Scientist: The surface this nanobody covers is a mostly helical patch of a PIN domain-containing protein from Euryarchaeota, where leucines and isoleucines lie among charged side chains.

The target sequence is: METDRLRSNRIAVIFDTNFILSCLKFGISFEDLDLVIEKRFEIFIPSNVIYELKNLDLNNEDSILRNIALKLIDKYKILRLKGNVDTSILSFAEKKRCIVCTNDKKLRHALRKKSIPVIFIRNRKYLELDGIIL

The starting nanobody is: QVQLQESGGGLVQAGGSLRLSCAASGTTSSLGNSGWYRQAPGKEREFVATIFRDGFELYADSVKGRFTISRDNAKNTVYLQMNSLKPEDTAVYYCAVYDSDSDSRFYWGQGTQVTVSS

In silico complex, binder last:
């Protein structure tokens, strides 16, 4: 077990709903974050993202992906956020040092206007960092 | 546009082993998640295992430690090694692959029967 002192400078990484589903669709595991984040980090899943995943009205094939996604994210810590997913993530990221993973261009643009680093999927194959991790 | 052929099913005694194969043909250039699902009579199809494009493996709790998923990219083939088989593993096993470039959908095989006798 690694000690808390070894993780004292870990950067929070926050996932939104579309990022999780897209990673499943393209076969990109969250292990690939190590390829684009040079600092130590910890993944947090917003509680309202989990709620959104569970309540999406999806076709049969996307429901299969959603169920796999729910199993995959079960091991990560929960970040309690309420209300609209995009708004709550943006508000949190304005106050706390973090990286946001999203494929939503609108959310990415809003985050980058506030100098918040964003990770997204490029070419349906790999993760890319937009911005600087400070 | 992607065709899948499962093989390797059969009848085996409890405690035994089987290896399932799923060969993909057609347009295979952007296959992402590849995995195995199973369906017992009168039950819903359930997730068994998947392997991500980057090699990450995910398993259902009921098979973890007994089943191993693997992939040979040169042959476009996904395998499921099933050890320590139990009667409750009896089901039709389906291969499924996700094609992110085509219609962004899963393609499914026809299934292969696995029967584990007590």
């Amino acid at each position: 077990m690694e000690t808390d002192r070894l993780r004292s400078n870990r950067i929070a990484v926050i996932f939104d709903t579309n990022f999780i589903l897209s990673c499943l669709k393209f076969g990109i595991s969250f292990e690939d974050l190590d390829l684009v984040i040079e600092k130590r980090f910890e993944i947090f899943i917003p509680s309202n993202v989990i709620y959104e995943l569970k309540n999406l009205d999806l076709n049969n094939e996307d429901s299969i992906l959603r169920n796999i996604a729910l199993k995959l994210i079960d091991k990560y810590k929960i970040l309690r956020l309420k209300g609209n997913v995009d708004t709550s993530i943006l508000s949190f990221a304005e106050k706390k040092r973090c990286i946001v993973c999203t494929n939503d261009k609108k959310l990415r643009h809003a985050l980058r206007k506030k100098s918040i680093p964003v990770i997204f999927i490029r070419n349906r194959k790999y993760l890319e960092l937009d911005g600087i991790i400070l | 546009q992607v065709q899948l052929q499962e093989s390797g099913g059969g009848l085996v005694q409890a405690g035994g082993s089987l290896r399932l194969s799923c060969a993909a043909s057609g347009t295979t250039s952007s296959l992402g998640n590849s995995g195995w699902y199973r369906q017992a009579p009168g039950k819903e199809r359930e997730f068994v295992a998947t392997i991500f494009r980057d090699g990450f493996e995910l398993y259902a709790d009921s098979v973890k430690g007994r089943f191993t998923i693997s992939r040979d990219n040169a042959k476009n083939t996904v395998y499921l090694q099933m050890n320590s088989l139990k009667p409750e593993d009896t089901a039709v096993y389906y291969c499924a692959v996700y094609d992110s470039d085509s219609d962004s959908r899963f393609y499914w095989g026809q299934g292969t029967q696995v029967t584990v006798s007590s």

Numbering is sequential along each chain and follows no antibody scheme. What evidence do we have?

Colleague: Structures and outcomes alike are computed, and no binding has been measured. In the starting model, the nanobody's CDR2 lies against target Gly27, Ser29 and Leu72, while CDR3 covers target Lys25, Phe26, Glu61 and Leu65. CDR1 reaches target Leu24, and framework aromatics rest on target Ile64, Ile68 and Lys71. Each mutant is built from the incumbent, the best design so far, and compared with it.

Scientist: What does Phe52→Tyr + Arg105→Tyr do to the nanobody?

Colleague: It ranks far lower than the start. Phe52 in CDR2 sits against target Leu24, Leu72 and the loop from Gly27 to Ser29, whereas Arg105 in CDR3 only grazes target Glu61. A hydroxyl may be hard to accommodate at 52, but the mutant cannot be placed reliably, and neither substitution is isolated.

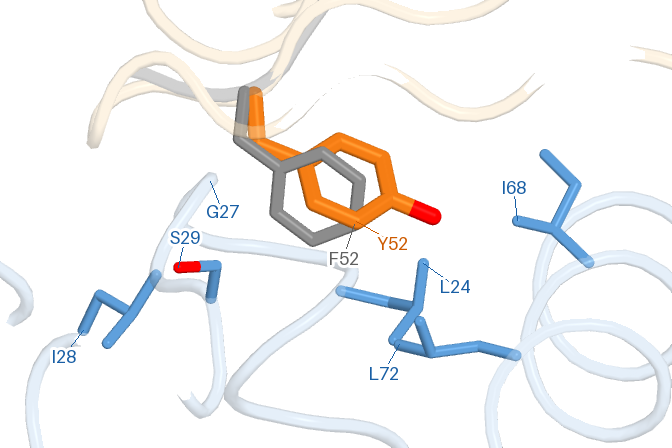
Phe52→Tyr is laid onto the earlier design's pose, with the old side chain gray, the new one orange, and target residues including Leu24 and Leu72 blue. Dashes in these pictures mark polar contacts in a single prediction; the text goes by what most predictions agree on, which may be fewer bonds.

Scientist: And Phe106→Tyr?

Colleague: Predicted affinity decreases. Phe106 in CDR3 presses against target Glu61, Ile64 and Leu65, and its backbone hydrogen-bonds to that glutamate. Tyrosine loses the bond and only brushes target Glu61 and Leu65, which suggests the extra hydroxyl keeps the ring from seating.

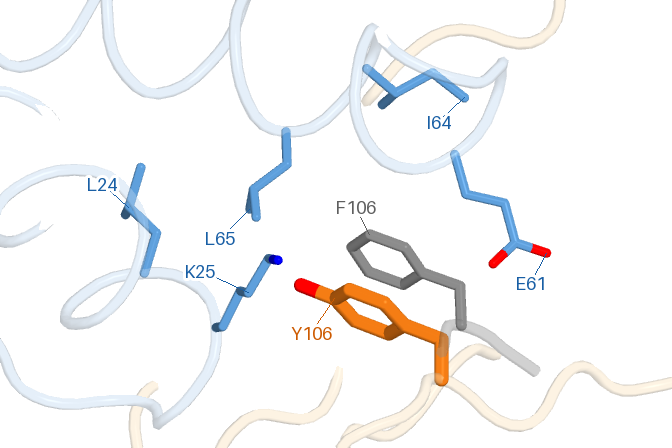
Phe106→Tyr is shown with target Glu61, Ile64 and Leu65.

Scientist: How does Asn33→Tyr + Phe52→Asp fare?

Colleague: The calculation strongly disfavors it and finds no dependable binding position. In the incumbent, Asn33 in CDR1 hydrogen-bonds to the backbone of target Leu24. The mutant puts a bulky ring there, and a charge where Phe52 meets the target's leucines. Either could be costly.

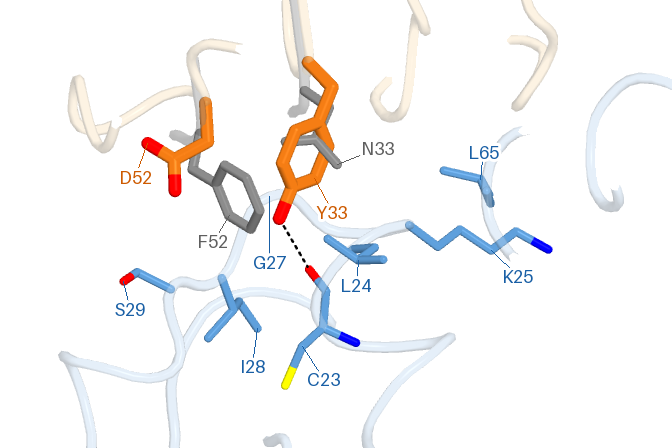
Asn33→Tyr + Phe52→Asp appears beside target Leu24, Gly27 and Ser29.

Scientist: What about Gly32→Ala?

Colleague: It underperforms in silico. Gly32 in CDR1 lightly touches target Phe26 and Gly27, and alanine makes firmer contact with that phenylalanine, so the contacts don't explain the decline.

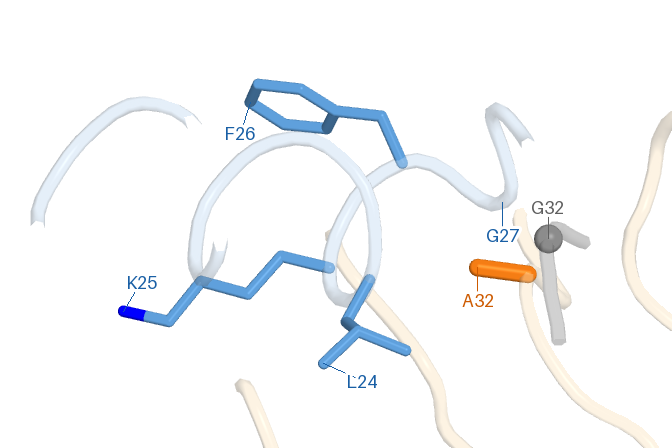
Gly32→Ala is drawn with target Phe26 and Gly27.

Scientist: And Phe106→Asn?

Colleague: Predicted affinity decreases sharply, and the model cannot settle on a complex. A short polar amide probably cannot replace the ring that covers target Ile64 and Leu65. The start remains the incumbent.

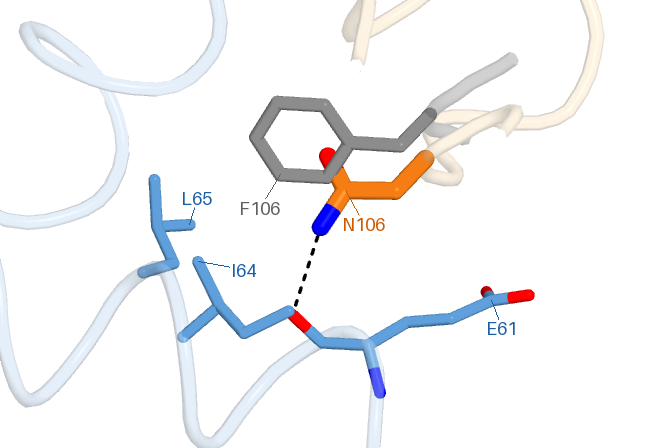
Phe106→Asn is shown near target Glu61, Ile64 and Leu65.

Scientist: What happens with Gly32→Ala + Phe52→Leu + Ser104→Leu?

Colleague: The modelled interface improves, and all three substitutions pass into the new incumbent. Ser104 in CDR3 has no lasting contact, but leucine there reaches target Lys25 and Phe26. Leu52 keeps target Leu24 and Leu72 while releasing the loop, and Ala32 makes no consistent contact.

Elsewhere, the nanobody's Ser100 gains a hydrogen bond to the backbone of target Lys25. Its Arg53 and Asp54 lose bonds to the backbone of target Gly27 and Ser29, and its Phe47 leaves target Ile68. Added nonpolar contact may outweigh those losses, though no single substitution can take the credit.

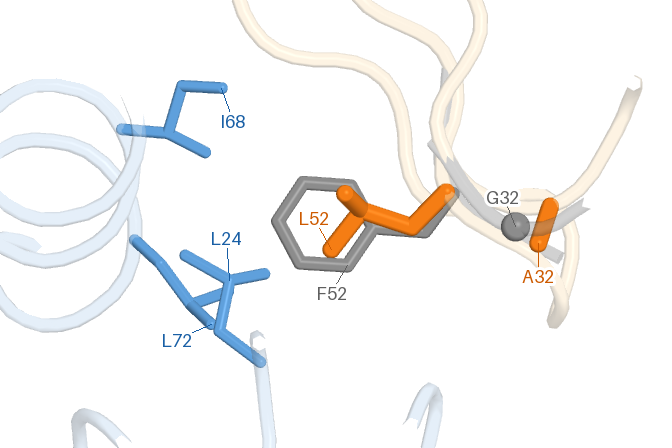
Gly32→Ala + Phe52→Leu is shown with target Leu24, Ile68 and Leu72, with the old binder laid onto the new pose.

Scientist: From there, what does Tyr98→Trp + Phe106→Met do?

Colleague: It ranks far lower, with no trustworthy placement. Tyr98 in CDR3 lies against target Lys25 and Leu65, and Phe106 shares that leucine. Tryptophan may be too large, or methionine too flexible to stand in for a flat ring. This mutant cannot distinguish the two.

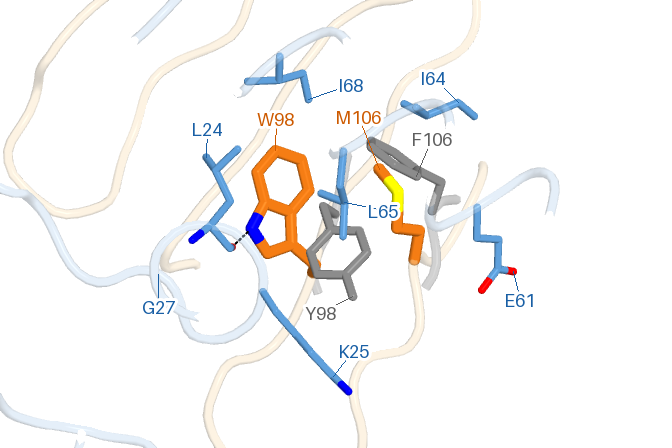
Tyr98→Trp + Phe106→Met appears with target Lys25, Glu61, Ile64 and Leu65.

Scientist: And Tyr98→Phe?

Colleague: Predicted affinity decreases steeply. Only a hydroxyl is removed from the ring that meets target Lys25 and Leu65, yet the complex becomes uncertain. The hydroxyl seems to matter, but it shows no hydrogen bond to the target, so the contacts don't say why.

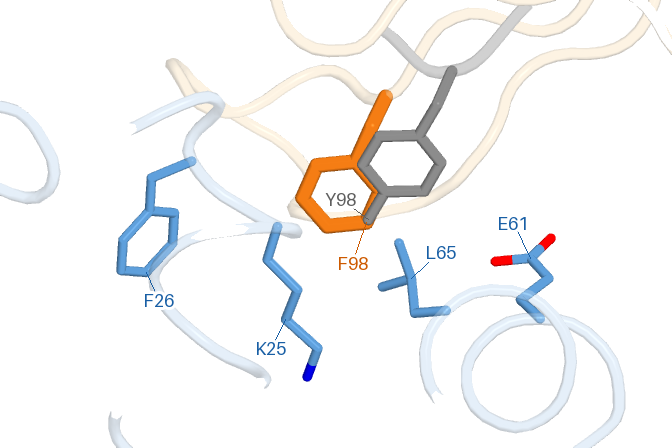
Tyr98→Phe is drawn beside target Lys25, Glu61 and Leu65.

Scientist: How about Ser34→Met + Phe56→Tyr + Tyr98→Phe?

Colleague: This mutant underperforms badly in silico. Position 34 in CDR1 has no stable contact before or after. Tyr56 in CDR2 keeps the old ring's contacts with target Leu72 and Lys75, and Phe98 still meets target Lys25 and Leu65. However, the nanobody's Ser100 and Leu104 both let go of target Lys25, while target Lys71 loses the nanobody's Phe47 and gains a salt bridge with its Asp61. Tyr98→Phe is the likely cause, given its effect alone.

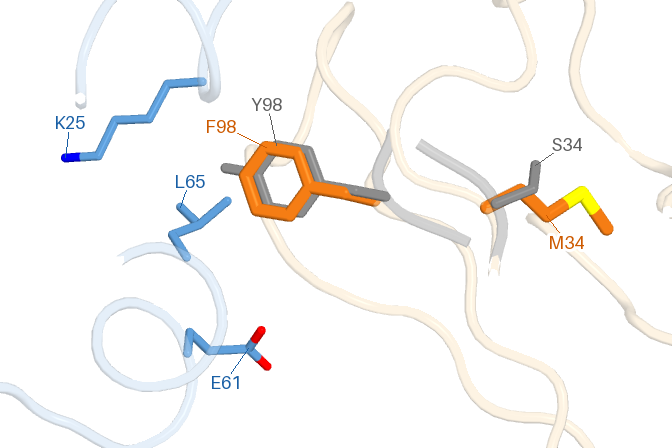
Ser34→Met + Tyr98→Phe is shown with target Lys25, Glu61 and Leu65.

Scientist: What comes of Leu104→Ile + Phe106→Val?

Colleague: It is heavily disfavored by the calculation, which yields no credible arrangement. Both new side chains branch close to the backbone, which could reshape CDR3. Isoleucine may miss target Lys25 and Phe26, and valine offers much less surface than phenylalanine to target Ile64 and Leu65.

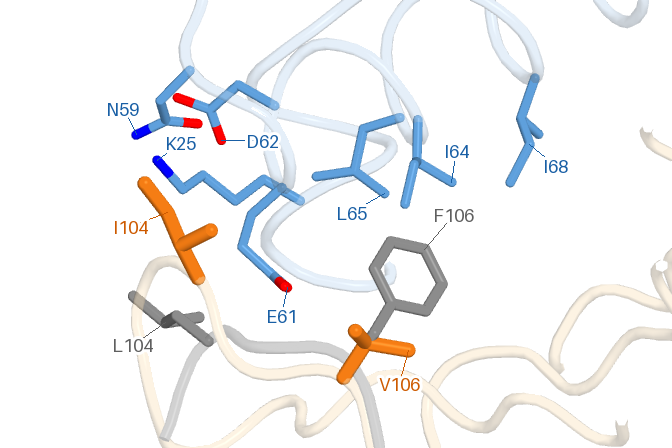
Leu104→Ile + Phe106→Val is laid onto the earlier design's pose, near target Lys25, Glu61, Ile64 and Leu65.

Scientist: And Leu58→Ile + Ser100→Gly + Ser102→Arg?

Colleague: It ranks about level, so the incumbent stays. Position 58 in CDR2 keeps target Leu72 and trades target Lys71 for Ile68, a trade the nanobody's Phe47 also makes. In CDR3, Gly100 loses serine's hydrogen bond to target Lys25 and only skims target Phe26, while position 102 stays unengaged. The nanobody's Ala32 gains target Phe26, its Leu52 swaps target Leu72 for Gly27, and its Leu104 loses target Lys25. Gains and losses plausibly cancel.

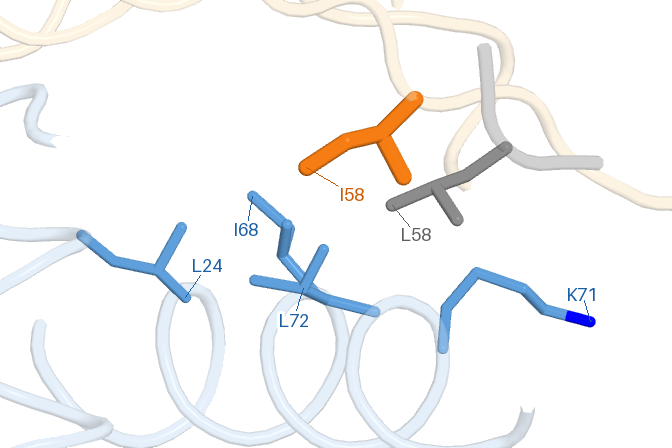
Leu58→Ile appears with target Ile68, Lys71 and Leu72.

Scientist: What does Tyr98→Asp give?

Colleague: A large decrease in predicted affinity, and no reliable complex. One might expect aspartate to pair with target Lys25, but it removes the ring that covers target Leu65 and may be repelled by target Glu61. Together with the phenylalanine result, this suggests the site needs both ring and hydroxyl.

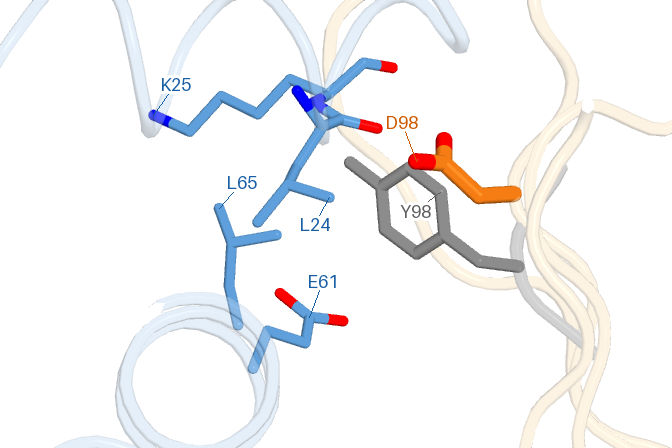
Tyr98→Asp is drawn with target Lys25, Glu61 and Leu65.

Scientist: And Leu58→Phe + Leu104→Tyr + Phe106→Met?

Colleague: That mutant ranks far lower, and its position on the target is unresolved. Larger rings replace Leu58, against target Lys71 and Leu72, and Leu104, against target Lys25 and Phe26. Crowding is possible, but every mutant lacking Phe106 has declined, so that loss may be enough.

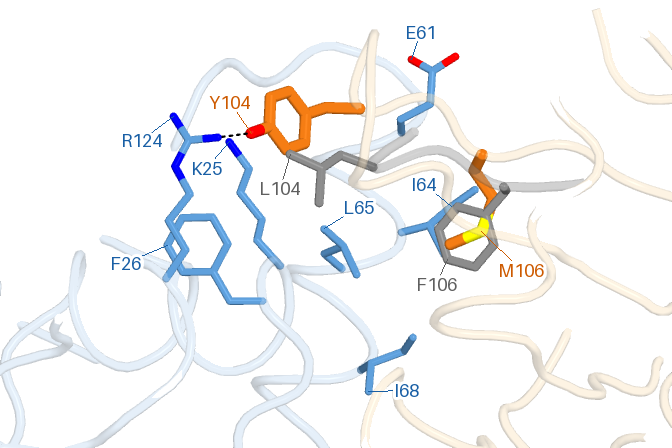
Leu104→Tyr + Phe106→Met is shown with target Lys25, Phe26, Ile64 and Leu65.

Scientist: What about Phe56→Tyr alone?

Colleague: Predicted affinity increases, and this becomes the incumbent. Both rings rest on target Leu72 and Lys75, so the contacts don't explain the gain, although a hydroxyl may suit the polar surroundings of a lysine. The earlier triple mutant concealed this benefit, so a poor combination doesn't condemn each of its members.

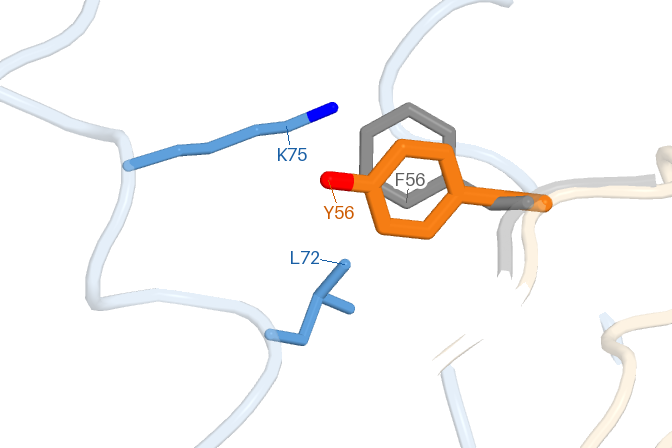
Phe56→Tyr appears beside target Leu72 and Lys75.

Scientist: How does Leu31→Phe + Asn33→Leu compare?

Colleague: It outperforms the incumbent in silico, and both CDR1 substitutions are kept. Position 33 gives up its hydrogen bond to the backbone of target Leu24 and instead nestles against target Leu24 and Ile68. Position 31 has no persistent contact either way. The nanobody's Arg53 leaves target Gly27 and bonds to the backbone of target Phe26, while its Ser100 loses the bond to target Lys25. Matching leucine to a nonpolar patch is the likelier explanation, but an indirect effect of Phe31 cannot be excluded.

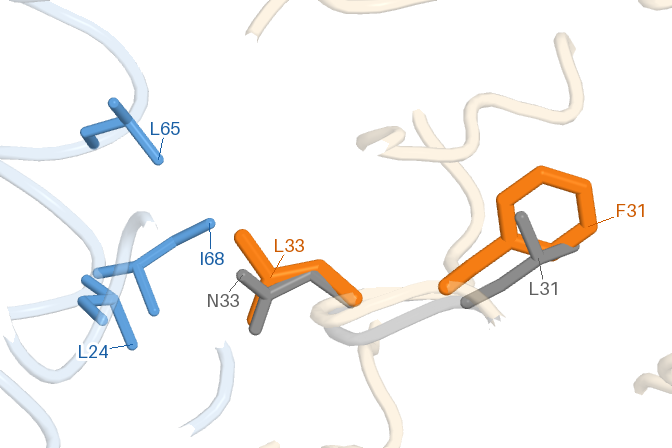
Leu31→Phe + Asn33→Leu is drawn with target Leu24, Leu65 and Ile68.

Scientist: Which design is best overall?

Colleague: The one carrying Leu31→Phe + Gly32→Ala + Asn33→Leu + Phe52→Leu + Phe56→Tyr + Ser104→Leu. It ranks far higher than the start, and its interface is predicted with confidence.

Its sequence is: QVQLQESGGGLVQAGGSLRLSCAASGTTSSFALSGWYRQAPGKEREFVATILRDGYELYADSVKGRFTISRDNAKNTVYLQMNSLKPEDTAVYYCAVYDSDSDLRFYWGQGTQVTVSS

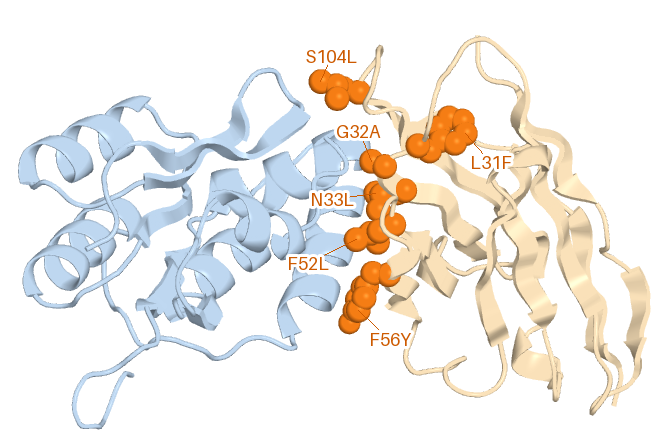
The whole final complex shows the target in pale blue and the binder in pale orange, with side chains that differ from the start as orange spheres.

Scientist: So what does this target want from a binder?

Colleague: The predictions most clearly favor keeping two CDR3 aromatics: Tyr98 against target Lys25 and Leu65, and Phe106 against target Glu61, Ile64 and Leu65. They also favor tyrosine at 56, beside target Leu72 and Lys75.

Leucines appear to suit the surrounding surface, with the nanobody's 33 on target Leu24 and Ile68, 52 on target Leu72, and 104 on target Phe26 and Arg124, though each is supported only in combination. The nanobody's Tyr37 and Trp108 cover target Ile64, and its Phe47 and Leu58 meet target Lys71. Its Arg53, Asp54 and Tyr59 add hydrogen bonds to target Phe26, Ser29 and Lys71, respectively.

The predictions argue against replacing Tyr98 or Phe106, even by removing or adding a single hydroxyl, and more tentatively against a polar or charged side chain at 52.